# Substitutions in a minibinder against a Nocardioides GNAT family N-acetyltransferase

The target is a GNAT family N-acetyltransferase from Nocardioides.

Target sequence: MLDDVQADVAGADDWSAFRDVRLRALRDAPSAFGTTLAKAEANPEQVWRERVRGPGPLLLARASRMDPPVGMAGLFVPPEQEQCFVWGVWVAPEVRGRGLAETLTRRLLALAPAERDVVLHVTEGNDVARRLYERLGFETTGVVEPLREGSALVVHEMRRLRTSRPGVPAPAR

Starting binder: MVRRIRRRVARLAFGPDAERYESALTQPPRELARGGLELEEALRRRGLFRRLSPEQRADVRALARFVYRNYFA

The two are predicted to dock like this:
Amino acid sequence: MLDDVQADVAGADDWSAFRDVRLRALRDAPSAFGTTLAKAEANPEQVWRERVRGPGPLLLARASRMDPPVGMAGLFVPPEQEQCFVWGVWVAPEVRGRGLAETLTRRLLALAPAERDVVLHVTEGNDVARRLYERLGFETTGVVEPLREGSALVVHEMRRLRTSRPGVPAPAR
Amino acid sequence: MVRRIRRRVARLAFGPDAERYESALTQPPRELARGGLELEEALRRRGLFRRLSPEQRADVRALARFVYRNYFA
């Protein structure tokens, strides 16, 4: 049950909470993300302050603002383009299996501009994440690329076509 | 010259927020930066994106995806 965890859009003062959950995510699941723990740890404070401000919303999931976040999900919304991107979806092991990642992602999709497609990448073999994204209307585009330059791991691009506003029953897949 | 092209293409992709990411954006792939010279001339003014050719729009989209993959993802 997630009844004591709330997801809120991060503000400028949440940069350190974001840093902490992002570093935890990279330590926990290094193959789920394009960047590495080493690169992220090298980021100066200014980079974290810039990242938490977007462009696009970042959700932090935690019991209260005083508690460390146990989950995150971000949306990168570059201006004047036909698409935007989900990134950084992660929930801590202690709160997994309770639908939090789906809740976070669904809330990001409700915040996405309705006229834009939404794009993300999922590491090959991560069937839990792939099935989650399929339930949310994403489909593979067939594009496959390395997780990182030189990596043997590959990611699959998935896309959700622009959709109705939240609260409208999802169309049949 | 390549750095200035990258900066101006980044402003196209990110608008007024590009300066917040300038240090991270100074190293996009050179093929994306080379395609940006003509884009700078066409996009000096904000809001001209829909006047781009399909090829130019693809270059701007590729830069945004590059930043997503290398900076955010």

All structures and binding outcomes here are computed predictions, not measurements.

## R20E

R20E on binding the target: probable impairment. Binder Arg20, in helix 2, has no stable target contact, and with glutamate there the complex cannot be modelled reliably. The contacts do not explain the loss. The starting design stays.

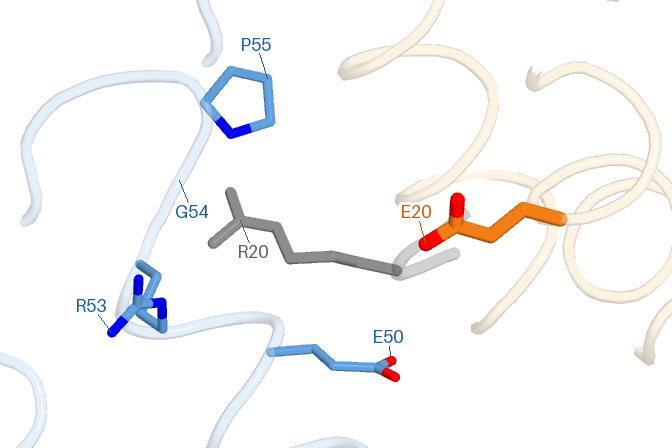
R20E overlaid on the earlier pose, with the old side chain gray, the new one orange, and target Glu50, Arg53, Gly54 and Pro55 blue. Throughout, dashed lines are the polar contacts of just the one model drawn; the text counts only contacts that most of the models share.

## D17W, Y68V and F72L

The D17W/Y68V/F72L variant's predicted affinity decreases, and it is dropped. Binder Tyr68 lies against target Phe76, Phe85 and His121, and binder Phe72 against target Phe76 and Trp87, while binder Asp17 has no lasting contact. The candidate has no dependable pose. Stripping two rings from an aromatic patch is a plausible cause, though no substitution is isolated.

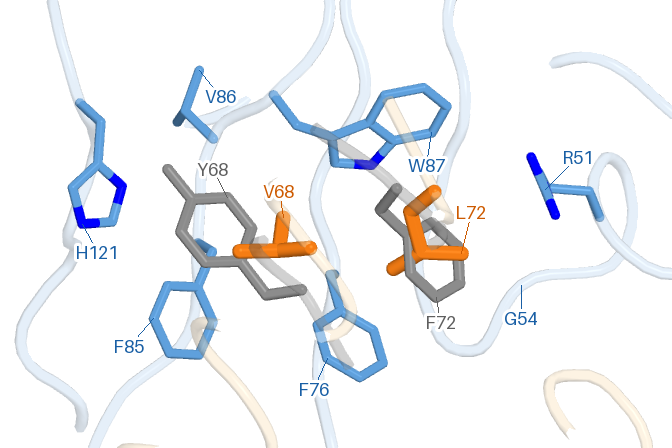
Y68V and F72L with target Phe76, Phe85, Trp87 and His121.

## R44A

With R44A, the binder is predicted to bind far more tightly. In helix 3, Arg44 makes no consistent contact, whereas Ala44 rests against target Pro79. A methyl group probably suits that nonpolar ring better than a long, charged chain. Binder Arg30 gains a hydrogen bond to target Thr35, and binder Tyr68 trades one to the target's His121 side chain for one to its Val86 backbone. R44A is carried forward.

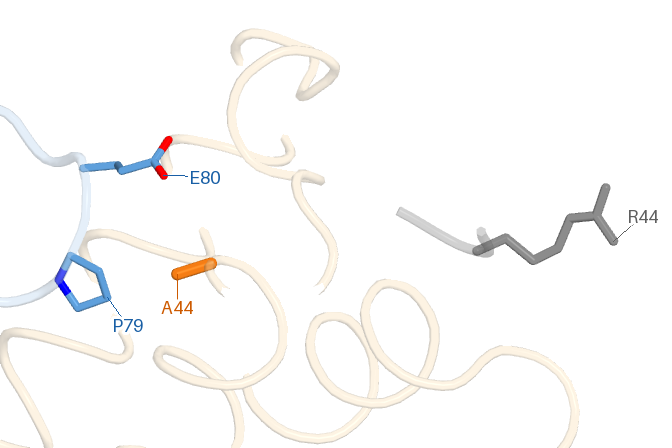
R44A near target Pro79 and Glu80, with the old binder overlaid on the new pose.

## R34T and R69L

Once R34T and R69L are introduced, the design is expected to be a much weaker binder. Binder Arg34 forms a salt bridge with target Glu50. Binder Arg69 forms another with target Glu145 and hydrogen-bonds to the target backbone at Pro146 and Leu147. Neither replacement can pair with an acid, and the candidate's placement is uncertain. Either loss could be responsible, and both arginines stay.

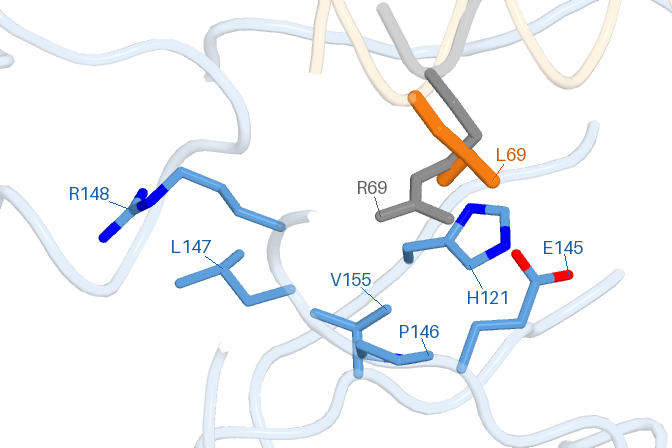
R69L with target His121, Glu145, Pro146 and Leu147.

## R30E and A73Q

R30E with A73Q: probable improvement in binding. Binder Arg30 hydrogen-bonds to target Thr35 but sits near the like charge of target Arg51, whereas Glu30 grazes target Lys39. At the binder's C-terminus, Gln73 keeps alanine's backbone hydrogen bonds to target Arg22 and Gly34. Relief of repulsion may contribute, but the two effects cannot be separated. Both substitutions join the best design so far.

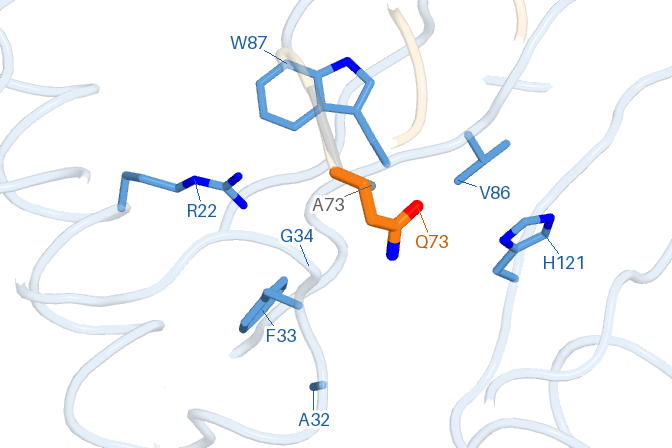
A73Q with target Arg22, Gly34, Trp87 and His121.

## L48A

The L48A variant's computed affinity falls. Neither side chain at this binder loop position holds a target contact, so the interface offers no explanation. Leu48, which may support the binder's own fold, is retained.

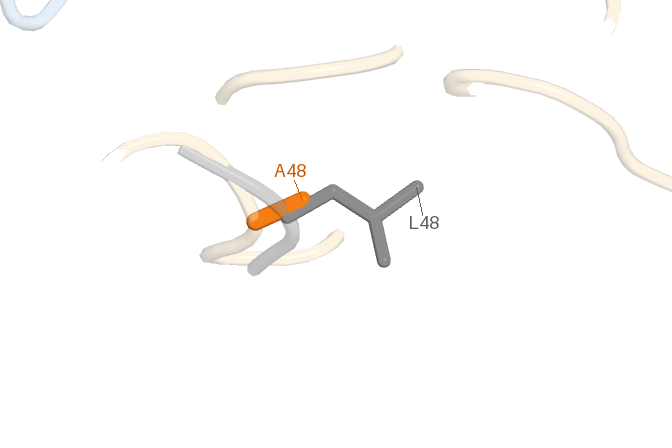
L48A, with no target residue close enough to draw.

## R11G

With R11G, the binder is expected to bind more loosely. Position 11 of helix 1 does not engage the target before or after. Glycine may destabilize the helix, something the contacts cannot show. Arg11 stays.

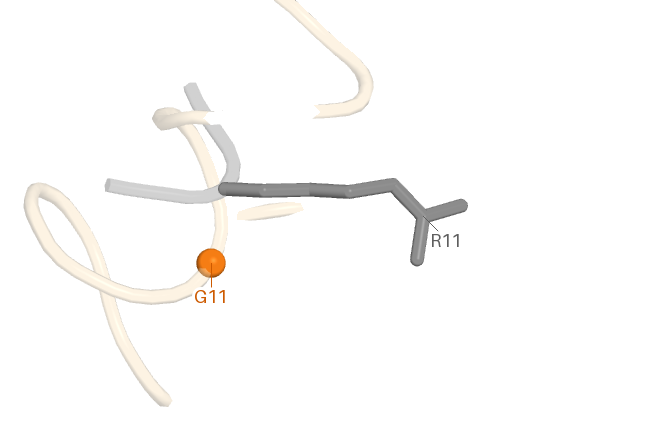
R11G, with no target residue within drawing range.

## E40L and Y71W

Once E40L and Y71W are introduced, predicted binding is neither tighter nor weaker. Binder Leu40 keeps glutamate's packing against target Pro79 but loses its hydrogen bond to target Gln81. Binder Trp71 adds contact with target Val47, while binder Phe72 loses a backbone hydrogen bond to target Arg51. Neither substitution is kept.

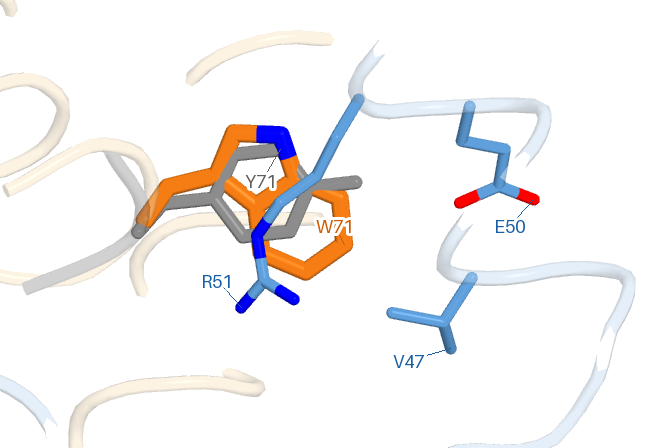
Y71W in the double variant, with target Val47, Glu50 and Arg51.

## Y71W

Y71W alone: probably a wash for binding. The larger ring again spans target Val47 and Arg51, and binder Phe72 again loses its bond to the latter, so the changes may cancel. By comparison, E40L also looks roughly neutral in the previous candidate. Tyr71 stays.

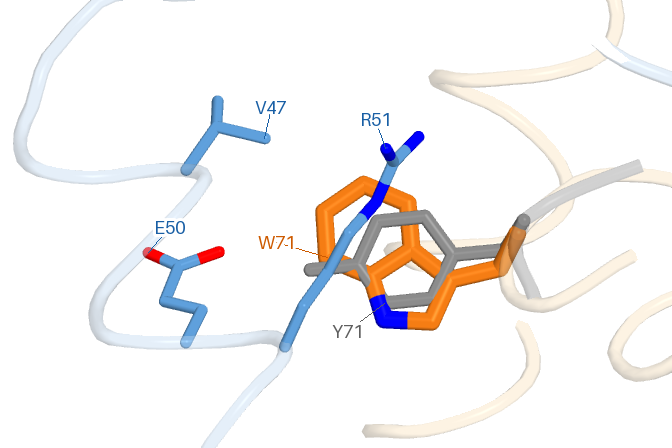
Y71W alone, with target Val47, Glu50 and Arg51.

## E40D

The E40D variant's modelled affinity decreases. Binder Asp40 still meets target Pro79 but loses the hydrogen bond to target Gln81. Leucine gives up that bond without evident cost, so the trouble may instead be a shorter side chain holding its charge near the proline. The candidate is dropped.

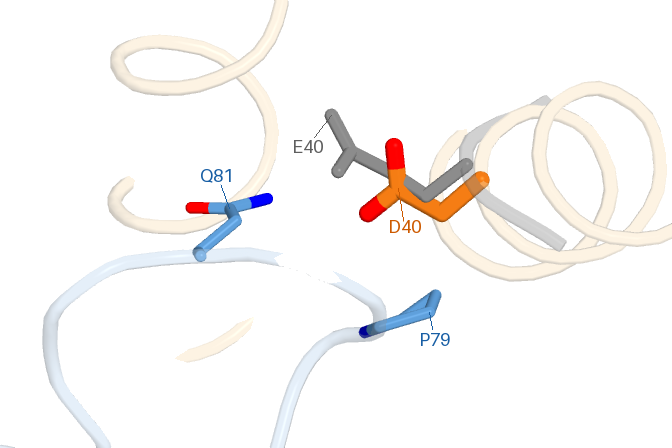
E40D with target Pro79 and Gln81.

## V60N

With V60N in helix 4, the binder is predicted to bind far more loosely. Val60 only brushes target Gln81. Asn60 gains a backbone hydrogen bond to it, but the binder shifts. Binder Arg34 loses target Glu50, binder Leu37 leaves target Pro55 and Phe76, and binder Arg20 approaches the like charge of target Arg53. These changes apparently outweigh the new contacts, and V60N is discarded.

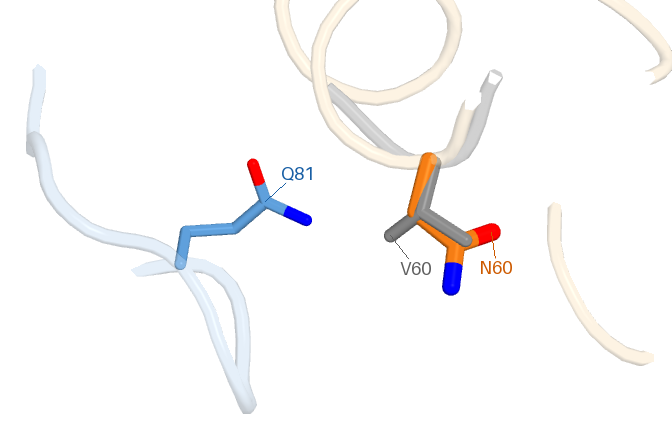
V60N with target Gln81.

## R57E

R57E makes the design a much weaker binder in the prediction. Arg57, in helix 4, lightly touches target Glu80, while Glu57 has no stable contact. So small a contact hardly explains the loss, but a negative charge near this acidic target loop may be repelled. Arg57 stays.

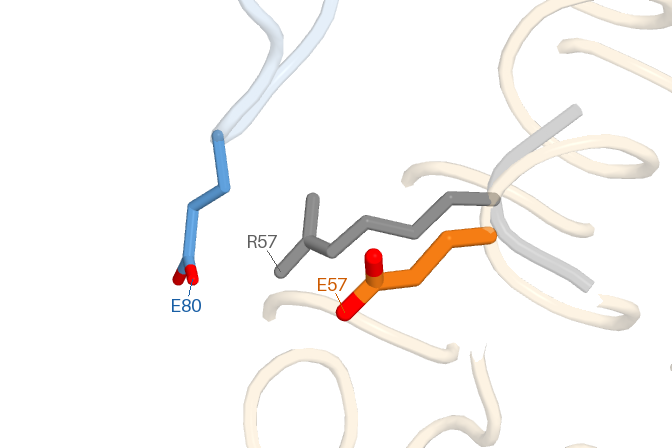
R57E with target Glu80.

## R34N

R34N: probable large impairment of binding. The salt bridge from binder Arg34 to target Glu50 dwindles to a marginal touch, and binder Tyr68, Arg69 and Phe72 rearrange their contacts. Short, neutral asparagine seems to lack the reach and charge needed here. The best design so far is unchanged.

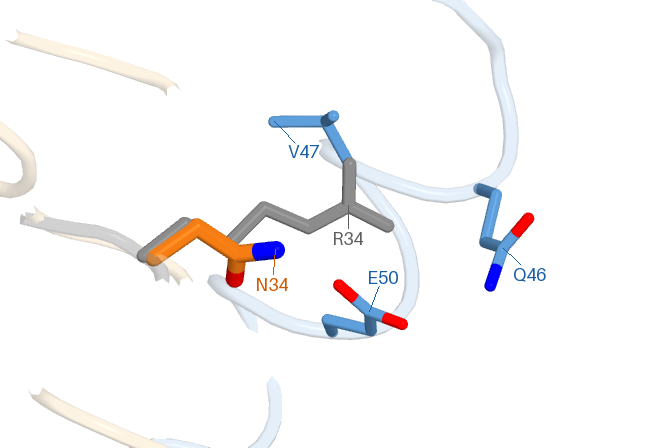
R34N with target Gln46, Val47 and Glu50.

## F14S, E40L and V60A

The F14S/E40L/V60A variant's predicted affinity increases. Binder loop position 14 has no persistent contact either way. Leu40 keeps the packing against target Pro79 without the bond to target Gln81. Ala60, like valine, only skims that glutamine, but binder Ala64 now packs against it. The smaller residue may allow a closer fit, though no single substitution can be credited. All three are carried forward.

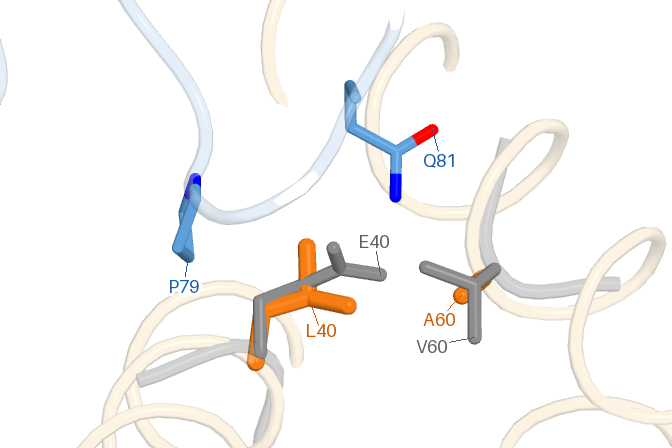
E40L and V60A with target Pro79 and Gln81.

## E30G, L40M and F72W

With E30G, L40M and F72W, the binder is expected to bind as before. Gly30 gives up the salt bridge that Glu30 now makes with target Lys39, and binder Tyr71 loses hydrogen bonds to target Glu50 and Arg51. Met40 adds packing against target Gln81, and Trp72 against target Arg51 and Gly54. Gains and losses may balance, and none of the three is kept.

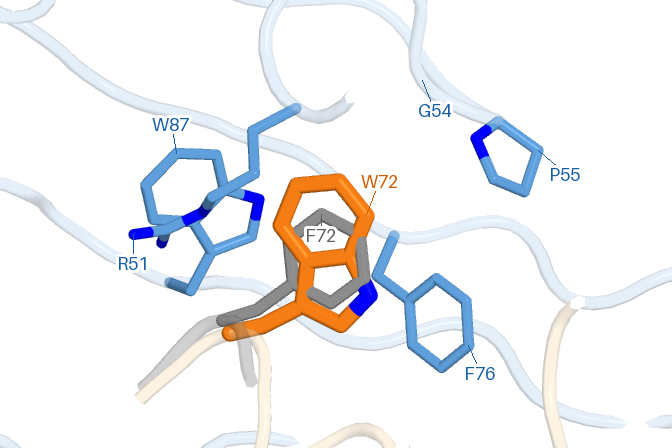
F72W with target Arg51, Gly54, Phe76 and Trp87.

## R61A

Once R61A is introduced, modelled binding is neither stronger nor weaker. Binder Arg61 pairs with target Glu82 in the starting design, but by now it only brushes target Gln81, as alanine does. Its charge appears dispensable here. The best design so far stands.

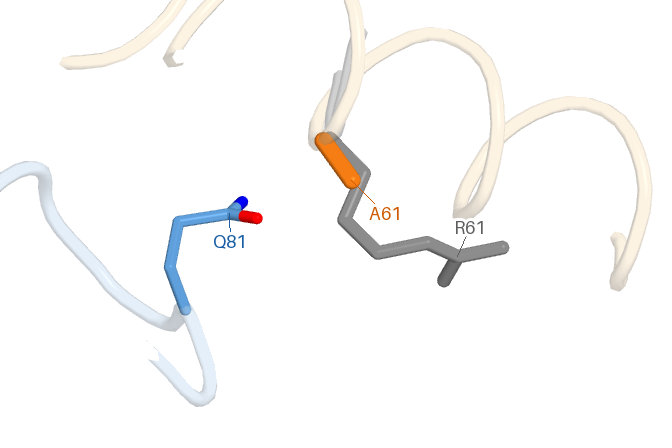
R61A with target Gln81.

## R34K, A60S and Q73E

R34K, A60S and Q73E together: probable wash for binding. Binder Lys34 preserves the salt bridge to target Glu50, Ser60 hydrogen-bonds to target Gln81, and Glu73 adds packing and a hydrogen bond with target His121. Binder Tyr71 loses its bond to target Glu50. The new polar contacts may merely repay that loss and the cost of shedding water. The candidate is not adopted.

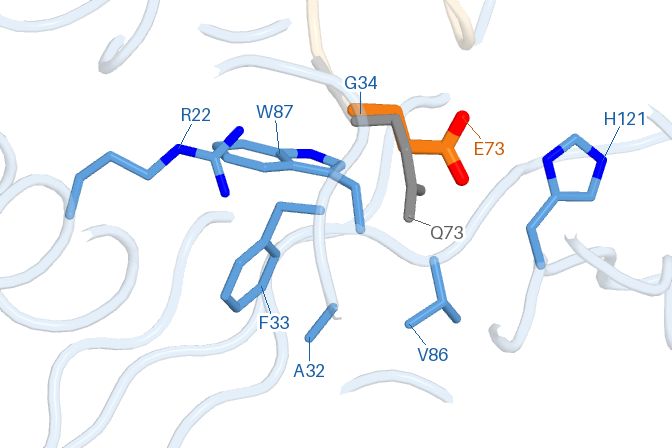
Q73E with target Arg22, Gly34, Trp87 and His121.

## The best design and what the target favors

The best design carries F14S, R30E, E40L, R44A, V60A and A73Q. It is predicted to bind far better than the start, with a confidently modelled interface.

Final binder: MVRRIRRRVARLASGPDAERYESALTQPPEELARGGLELLEALARRGLFRRLSPEQRADARALARFVYRNYFQ

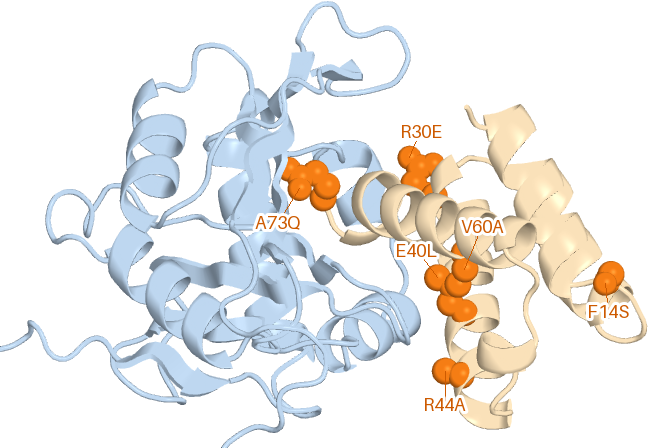
The final complex, with the target pale blue, the binder pale orange and side chains that differ from the start as orange spheres.

On helix 4, the predictions favor aromatic side chains at binder positions 68 and 72, against the target patch of Phe76, Phe85, Trp87 and His121. They also favor arginine at 69, facing target Glu145, although these three positions are tested only in combinations. Binder Arg65, never varied, pairs with target Glu145 and Glu157. Tyrosine or tryptophan at 71 covers target Arg51, and position 73 holds target Arg22 and Gly34 through its backbone.

On helix 3, they favor a long, positive side chain at 34 for target Glu50, and alanine at 44 against target Pro79, the clearest single gain. Binder Leu37 covers target Pro55 and Phe76. Position 40 accepts glutamate, leucine or methionine, and glutamate at 30 complements target Lys39 without appearing essential.

The predictions argue against aspartate at binder position 40, asparagine at 34 or 60, and glutamate at 57. Positions without stable target contacts also need care, since R11G, R20E and L48A each weaken predicted binding.